# Nanobody variants against the Microcin-D immunity protein

The nanobody (VHH) described here covered a mostly helical surface of the Microcin-D immunity protein from Enterobacteriaceae. Aromatic side chains formed the middle of this surface, with basic residues on one side and acidic residues and a loop on the other. All structures and binding effects below were computed, and none was measured in a laboratory.

Target sequence: MSIKLIDLARQLVSSKISADDFENQFFKSWRDEGKSGQLAKDSKDIGDCAAEIFILADCYTPDSVRRESELDADGLRKEVKATLEKFHLL

Starting nanobody: EVQLVESGGGLVQPGGSLRLSCAASGFTISKYWMSWVRQAPGKGLEWIGRIYLSGRVVYNPSLKSLVTISRDNSKNTLYLQMNSLRAEDTATYYCARISLPILEYDYWGQGTTVTVSS

Backbone model:
């Protein structure tokens, strides 16, 4: 179950962790759950939510110069919040 | 069958430029993280950079000013542009695919060799 991934997303949205820390911890937890087979065991809603957040984390950059498709920390926080709300997991 | 084929290597003079290609087949490159990695003769592997699903790129800080990674989704091809080449850039250059479930390299190309020499 990807409860840890969702909890990390909640911490990002509430500003308990920085966007950089979120990105690092999210991808690490994603890798750990993938290796353990836990990602494959998620319910559809939790799995879909985590996958959308993966794409958002994938788009984040700390760089001041970024492409149109990239997010800064505020953009990441906004999009992750919207995703959690969409799946009723906020 | 997943395949990665690097090309574009060769001999180039110091200060020169070169573009390497990595043609992918058996999968869609925009659906995986991809990396360029190089190995100088007698040395270990040195990570150059990674391209994400979105097209965002993260570079090895020591190489960031010298390299640009890009992707052409219509050709299923990854590119490495190298500029201001130096003798220490002589290496075999590999592209590699990163498995999304475990975020580890699962397929490598055979490599293409770049020699920077006057």
């Amino acid at each position: 179950m990807s409860i840890k991934l969702i909890d990390l997303a909640r911490q990002l949205v509430s500003s308990k962790i920085s966007a950089d820390d979120f990105e690092n911890q999210f991808f690490k937890s994603w890798r750990d759950e993938g290796k353990s087979g836990q990602l494959a065991k998620d319910s559809k809603d939790i799995g879909d939510c985590a996958a959308e957040i993966f794409i958002l984390a994938d788009c984040y950059t700390p760089d001041s110069v970024r492409r149109e498709s990239e997010l800064d920390a505020d953009g990441l926080r906004k999009e992750v919040k919207a995703t959690l709300e969409k799946f009723h997991l906020l | 069958e997943v395949q990665l084929v690097e090309s574009g290597g060769g001999l180039v003079q110091p200060g020169g430029s070169l573009r390497l290609s990595c043609a992918a087949s058996g999968f869609t490159i925009s659906k995986y993280w991809m990396s360029w990695v190089r190995q100088a003769p007698g040395k270990g592997l040195e990570w150059i950079g990674r391209i994400y699903l979105s097209g965002r790129v993260v570079y090895n800080p020591s190489l960031k000013s010298l390299v640009t990674i890009s992707r052409d989704n219509s050709k299923n091809t990854l590119y490495l542009q190298m500029n201001s080449l130096r003798a220490e850039d002589t290496a075999t250059y590999y592209c590699a695919r990163i498995s999304l479930p475990i975020l580890e390299y699962d397929y490598w190309g055979q490599g293409t060799t770049v020699t920077v020499s006057s």

Numbering is sequential along each chain and follows no antibody scheme. Each step edited the reference, meaning the best design up to that point, and was compared with it.

## CDR3 and the basic side

The first edit, E104R, replaced a glutamate that lay against target K35 and formed a salt bridge with it. With E104R, the binder's predicted hold on the target loosened. The variant could not be placed reliably, but the charge reversal probably turned attraction to the lysine into repulsion.

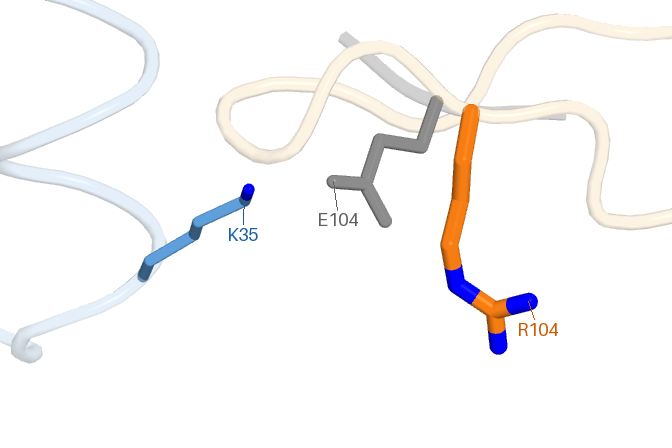
E104R overlaid on the reference pose near target K35, with the old side chain gray, the new one orange and the target's residues blue. These views use one predicted model apiece and draw its polar contacts as dashes; the discussion ignores those that don't recur across predictions.

P101I changed a proline that only grazed target W30, R31, G34, K35 and L39. This edit raised predicted affinity, and the variant became the reference. The isoleucine itself merely brushed target W30, G34 and L39, so the contacts did not explain the gain.

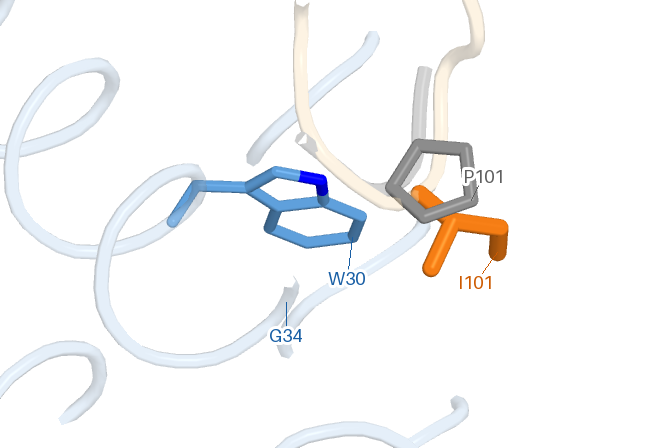
P101I beside target W30 and G34.

I102W put a bulky indole in place of an isoleucine that rested on target G34 and K35. The variant was predicted to bind far less strongly. No dependable pose emerged. Glycine lets a partner come close to the helix backbone, and that close approach may have left too little room for tryptophan.

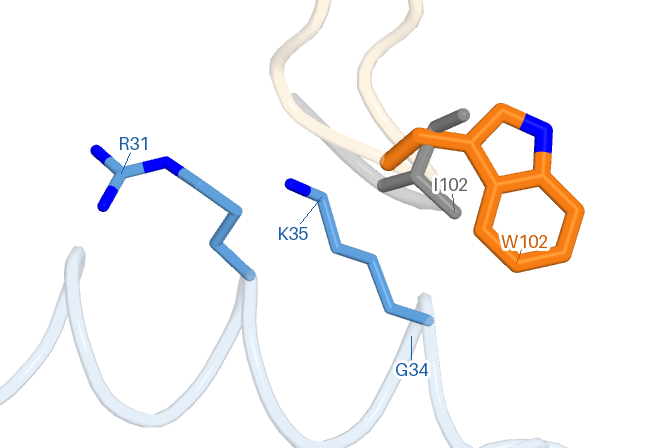
I102W beside target R31, G34 and K35.

I102L exchanged the same isoleucine, on target G34 and K35, for its isomer. With I102L, the modelled hold weakened, and isoleucine stayed. Leucine touched the same residues, leaving the loss unexplained, although branching next to the backbone may have suited this loop better.

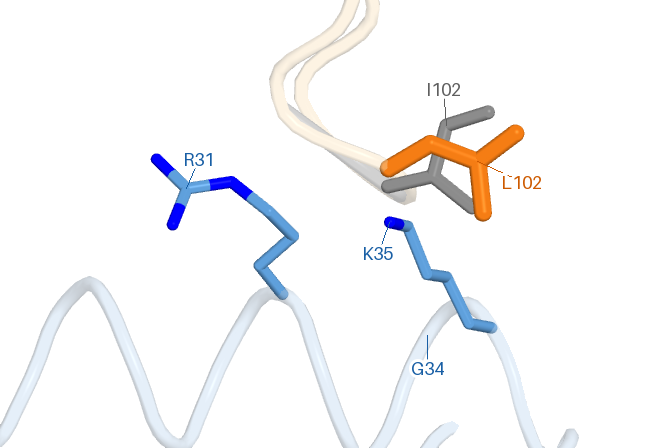
I102L with target R31, G34 and K35.

## CDR2 on the acidic side, and the flanks of CDR3

Y52T removed an aromatic ring that lay against target D58. The edit sharply lowered computed affinity. The binder's placement became uncertain, perhaps because threonine was too short to fill the space left by the ring.

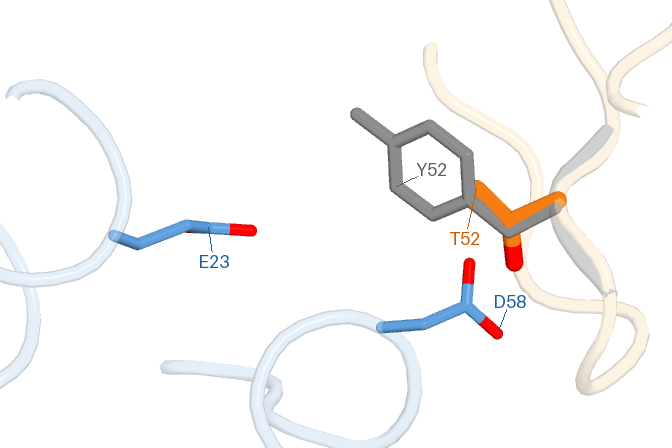
Y52T near target E23 and D58.

L53Y+L100N altered leucines in separate loops. Binder L53 touched target D58 and hydrogen-bonded to it through the backbone, while binder L100 touched target F54 and made a backbone hydrogen bond to target W30. This variant was expected to bind much less strongly. It had no trustworthy pose, and either extra bulk at 53 or lost hydrophobicity at 100 could have been responsible.

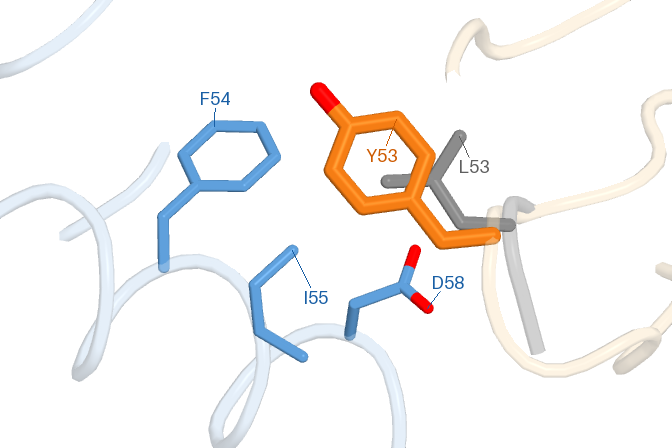
L53Y beside target F54, I55 and D58.

Y52F took only the hydroxyl off the tyrosine lying on target D58. With Y52F, the predicted hold was essentially unchanged, and the reference kept tyrosine. Phenylalanine preserved the contact with the aspartate, suggesting that the ring mattered more than its hydroxyl.

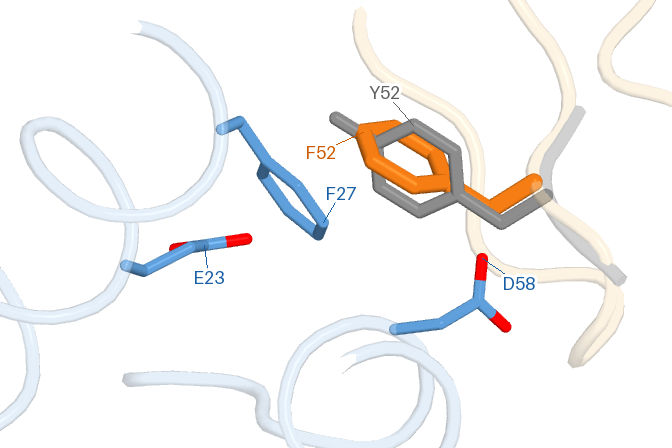
Y52F among target E23, F27 and D58.

L100V+E104T shortened both the leucine that met target W30 and F54 and the glutamate paired with target K35. Together, the edits greatly reduced predicted affinity. No reliable complex was obtained. Threonine could not supply a salt bridge, a plausible cost, but its effect could not be separated from that of the valine.

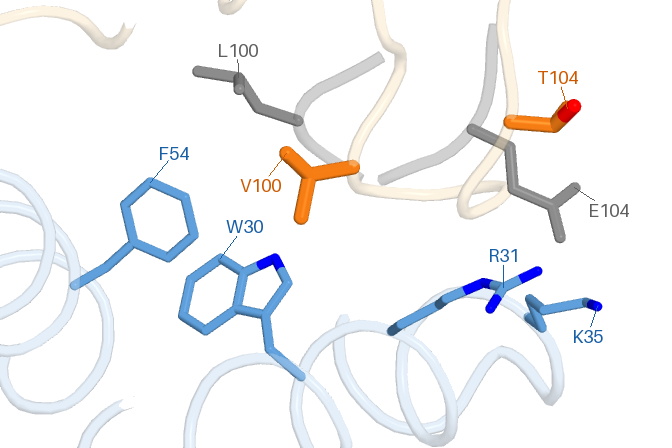
L100V+E104T overlaid on the reference pose, with target W30, R31, K35 and F54.

Y52K+G55Y replaced the ring on target D58 and a glycine whose backbone hydrogen-bonded to target R67. The variant was modelled as binding far more weakly. Its pose was unresolved. Besides the loss of the original ring, a large side chain at 55 may have strained a turn that needed glycine's flexibility.

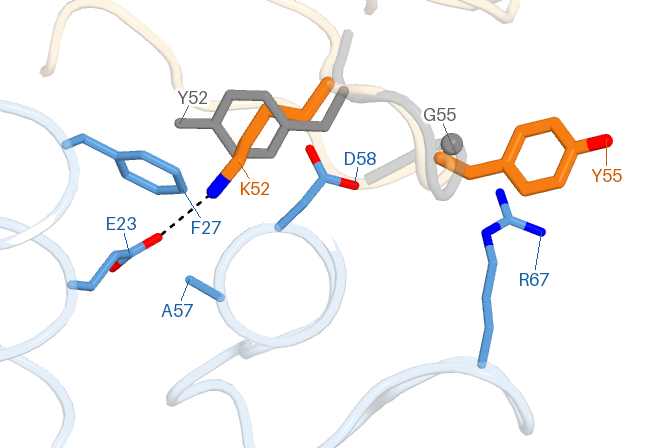
Y52K+G55Y with target E23, F27, A57, D58 and R67.

L53G stripped the side chain from the leucine that leaned on target D58 and bonded to it through the backbone. With L53G, the computed hold loosened greatly. The binder could not be positioned with confidence. Glycine can still make backbone hydrogen bonds, so lost packing or a floppier loop seemed the likelier cause.

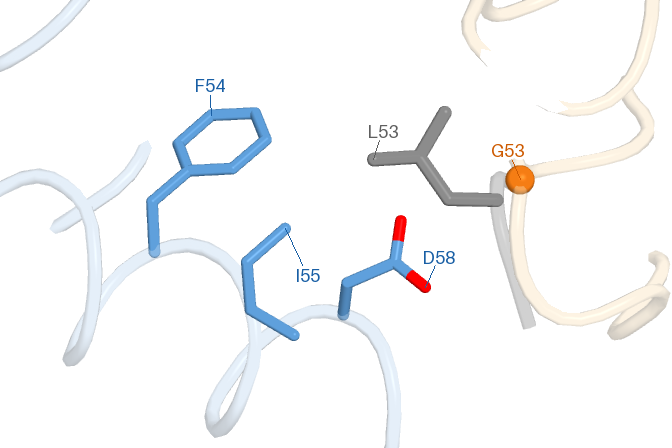
L53G overlaid on the reference pose near target F54, I55 and D58.

Y52K, this time alone, substituted a positive charge for the ring against target D58. It lowered predicted affinity. The lysine formed a salt bridge with target E23, touched D58 and hydrogen-bonded to its backbone. However, binder R56 lost its own bridge to target E23, and the side chain of binder S54 lost its hydrogen bonds to target D58, so the new contacts apparently displaced better ones. The drop was smaller than for Y52K+G55Y, suggesting that G55Y had added harm.

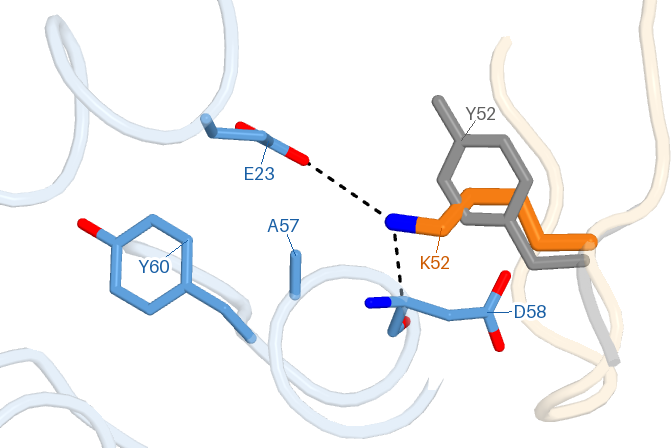
Y52K among target E23, A57, D58 and Y60.

E104L put a hydrophobic side chain in place of the glutamate bridged to target K35. The E104L variant was predicted to bind much less strongly. No credible pose was found. Every variant lacking this glutamate had fared worse, consistent with a need for negative charge opposite the lysine.

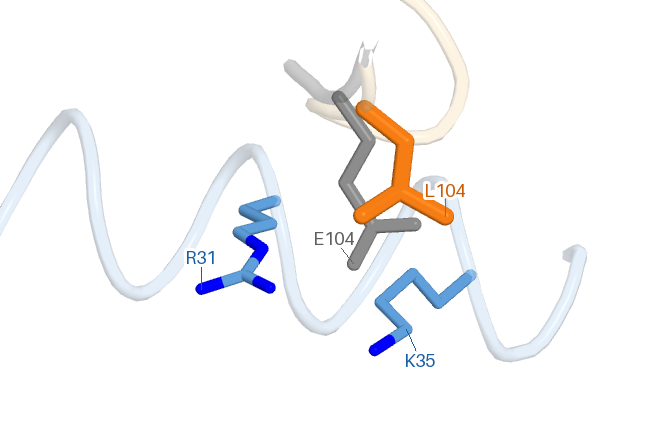
E104L overlaid on the reference pose beside target R31 and K35.

## The target loop and the rim of the interface

R56K exchanged an arginine that formed a salt bridge with target E23, hydrogen-bonded to the backbone of Y60 and touched T61. With R56K, the predicted hold tightened, and the edit was carried forward. Lysine kept the bridge and the bond to target Y60, and added a hydrogen bond to the backbone of target D58. Its compact ammonium group probably fitted among the backbone carbonyls better than the broad guanidinium had.

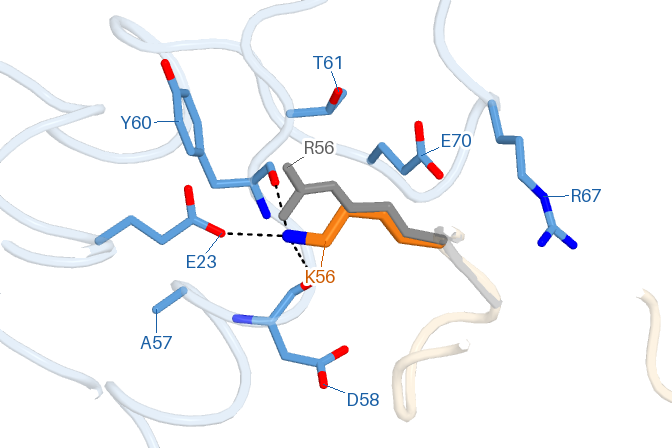
R56K with target residues including E23, D58, Y60 and T61.

V57T+Y105P changed residues in CDR2 and CDR3 that had no lasting contact with the target. The pair raised computed affinity, and both edits entered the reference. Neither new residue made steady contact either, so any benefit was presumably indirect. Proline may have stiffened CDR3 in a useful shape, but neither edit could be credited alone.

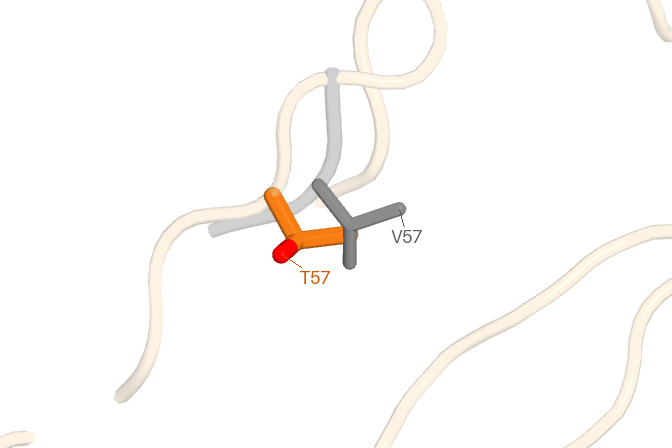
V57T, with no target residue near enough to draw.

## The aromatic patch and its edge

L100W+L103Y enlarged leucines in CDR3. Binder L100 made a backbone hydrogen bond to target W30, while binder L103 nestled among target F27, W30, R31 and F54 and bonded to R31 through the backbone. The variant was expected to bind far less strongly. It gave no dependable pose, possibly because one or both rings crowded a site that leucine already filled.

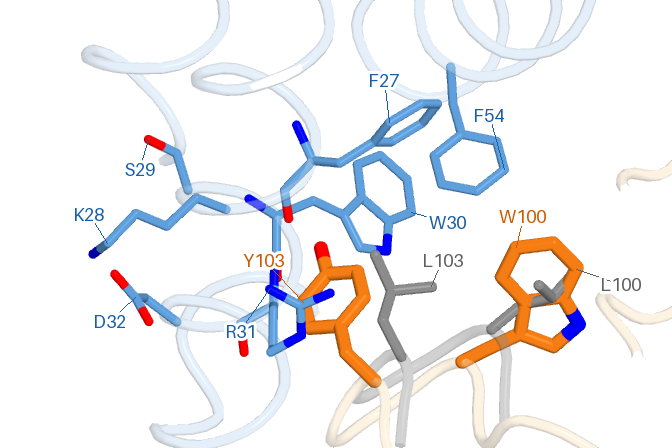
L100W+L103Y overlaid on the reference pose, with target residues including F27, W30, R31 and F54.

W33K+L103W changed that same nestled leucine and the CDR1 tryptophan, which lay on target F27 and F54 and hydrogen-bonded to D58. With these edits, the modelled hold slackened severely. The binding geometry was uncertain. A charge against the phenylalanines, or an oversized residue at 103, could each have disrupted the hydrophobic centre.

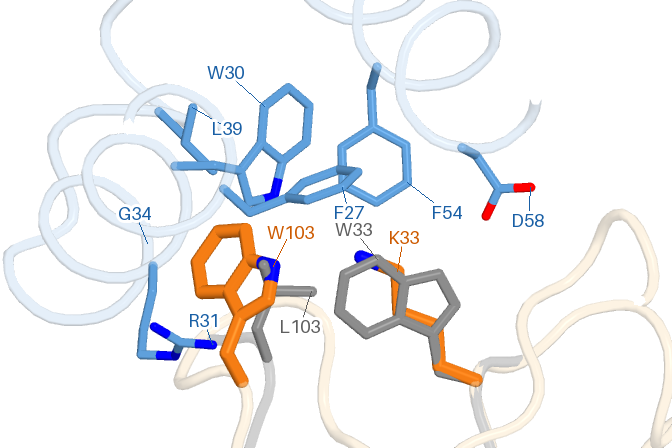
W33K+L103W overlaid on the reference pose, with target residues including F27, W30, F54 and D58.

I101L altered the isoleucine introduced earlier, which in the current reference rested on target G34. The edit left predicted affinity about the same, and isoleucine was retained. Leucine only skimmed target W30, G34 and L39, suggesting that exact shape mattered little at this peripheral position.

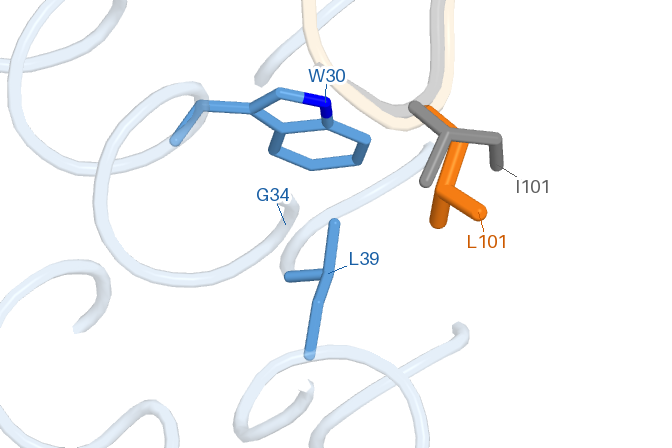
I101L near target W30, G34 and L39.

## The CDR2 hydrogen bonds and the base of CDR3

S54G+K56R acted on the polar part of CDR2. Binder S54 touched target D58 and C59 and hydrogen-bonded to the aspartate's side chain and backbone. Binder K56 bridged to target E23, touched T61 and bonded to the backbones of A57, D58 and Y60. The variant was predicted to bind far more weakly. Glycine kept only its backbone bond to target D58, and arginine lacked the bonds to target A57 and D58. The thinner network probably accounted for the loss, though each edit's share was unknown.

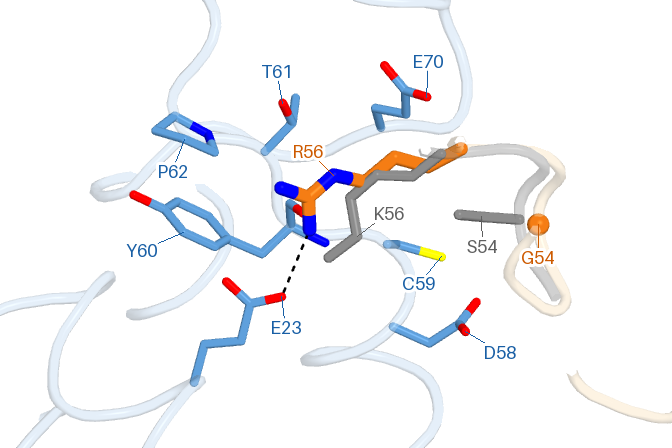
S54G+K56R with target residues including E23, D58, C59 and Y60.

K56R+P105Y restored the starting residues in place of the lysine, bonded to target E23 and the nearby backbone, and the proline, which had no steady contact. With this pair, the computed hold became much looser. Arginine kept target E23, Y60 and T61 but again missed the backbones of A57 and D58, while tyrosine made no lasting contact. This agreed with the earlier preference for lysine, without isolating the role of proline.

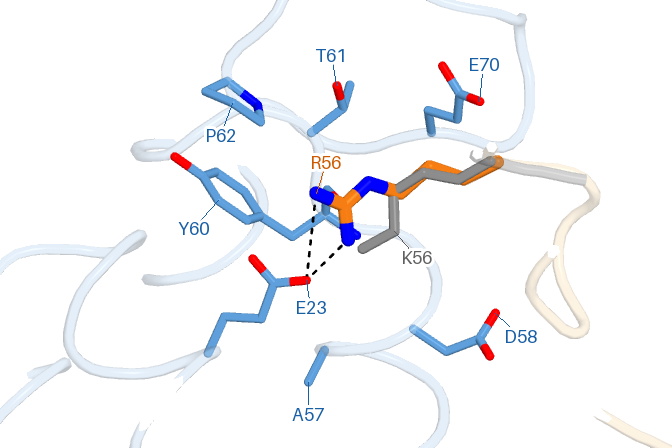
K56R with target residues including E23, A57, D58 and Y60.

## The whole interface

The best design carried R56K+V57T+P101I+Y105P. Its predicted binding was far better than that of the start, and its interface was modelled with confidence.

Final nanobody: EVQLVESGGGLVQPGGSLRLSCAASGFTISKYWMSWVRQAPGKGLEWIGRIYLSGKTVYNPSLKSLVTISRDNSKNTLYLQMNSLRAEDTATYYCARISLIILEPDYWGQGTTVTVSS

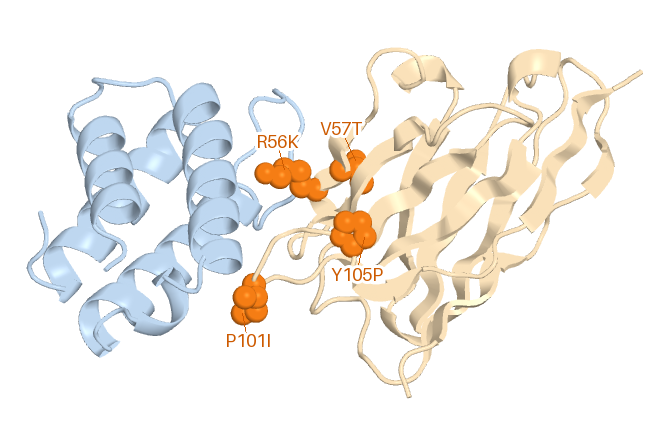
The final complex, with the target pale blue, the binder pale orange and side chains that differ from the start as orange spheres.

At the centre, the predictions favored hydrophobic side chains of matched size: binder W33 on target F27 and F54, and binder L103 among those rings and target W30. On the basic side, they favored isoleucine at binder 102 over leucine or tryptophan, and glutamate at 104, which in the final model paired with target R31 and K35.

Around target D58, they favored a binder loop with an aromatic ring at 52, leucine at 53, serine at 54 and glycine at 55, followed by a lysine at 56 that reached both target E23 and the backbone carbonyls. Binder position 101 accepted isoleucine or leucine, and binder T57 and P105 were favored as a pair.

The predictions argued against removing the acid at binder 104, trimming 52 or 53, and adding a lysine at 52 that competed with existing polar contacts. Larger rings at 103, a charge at 33 and replacements for binder L100 also looked best avoided, although these were tried only alongside other edits.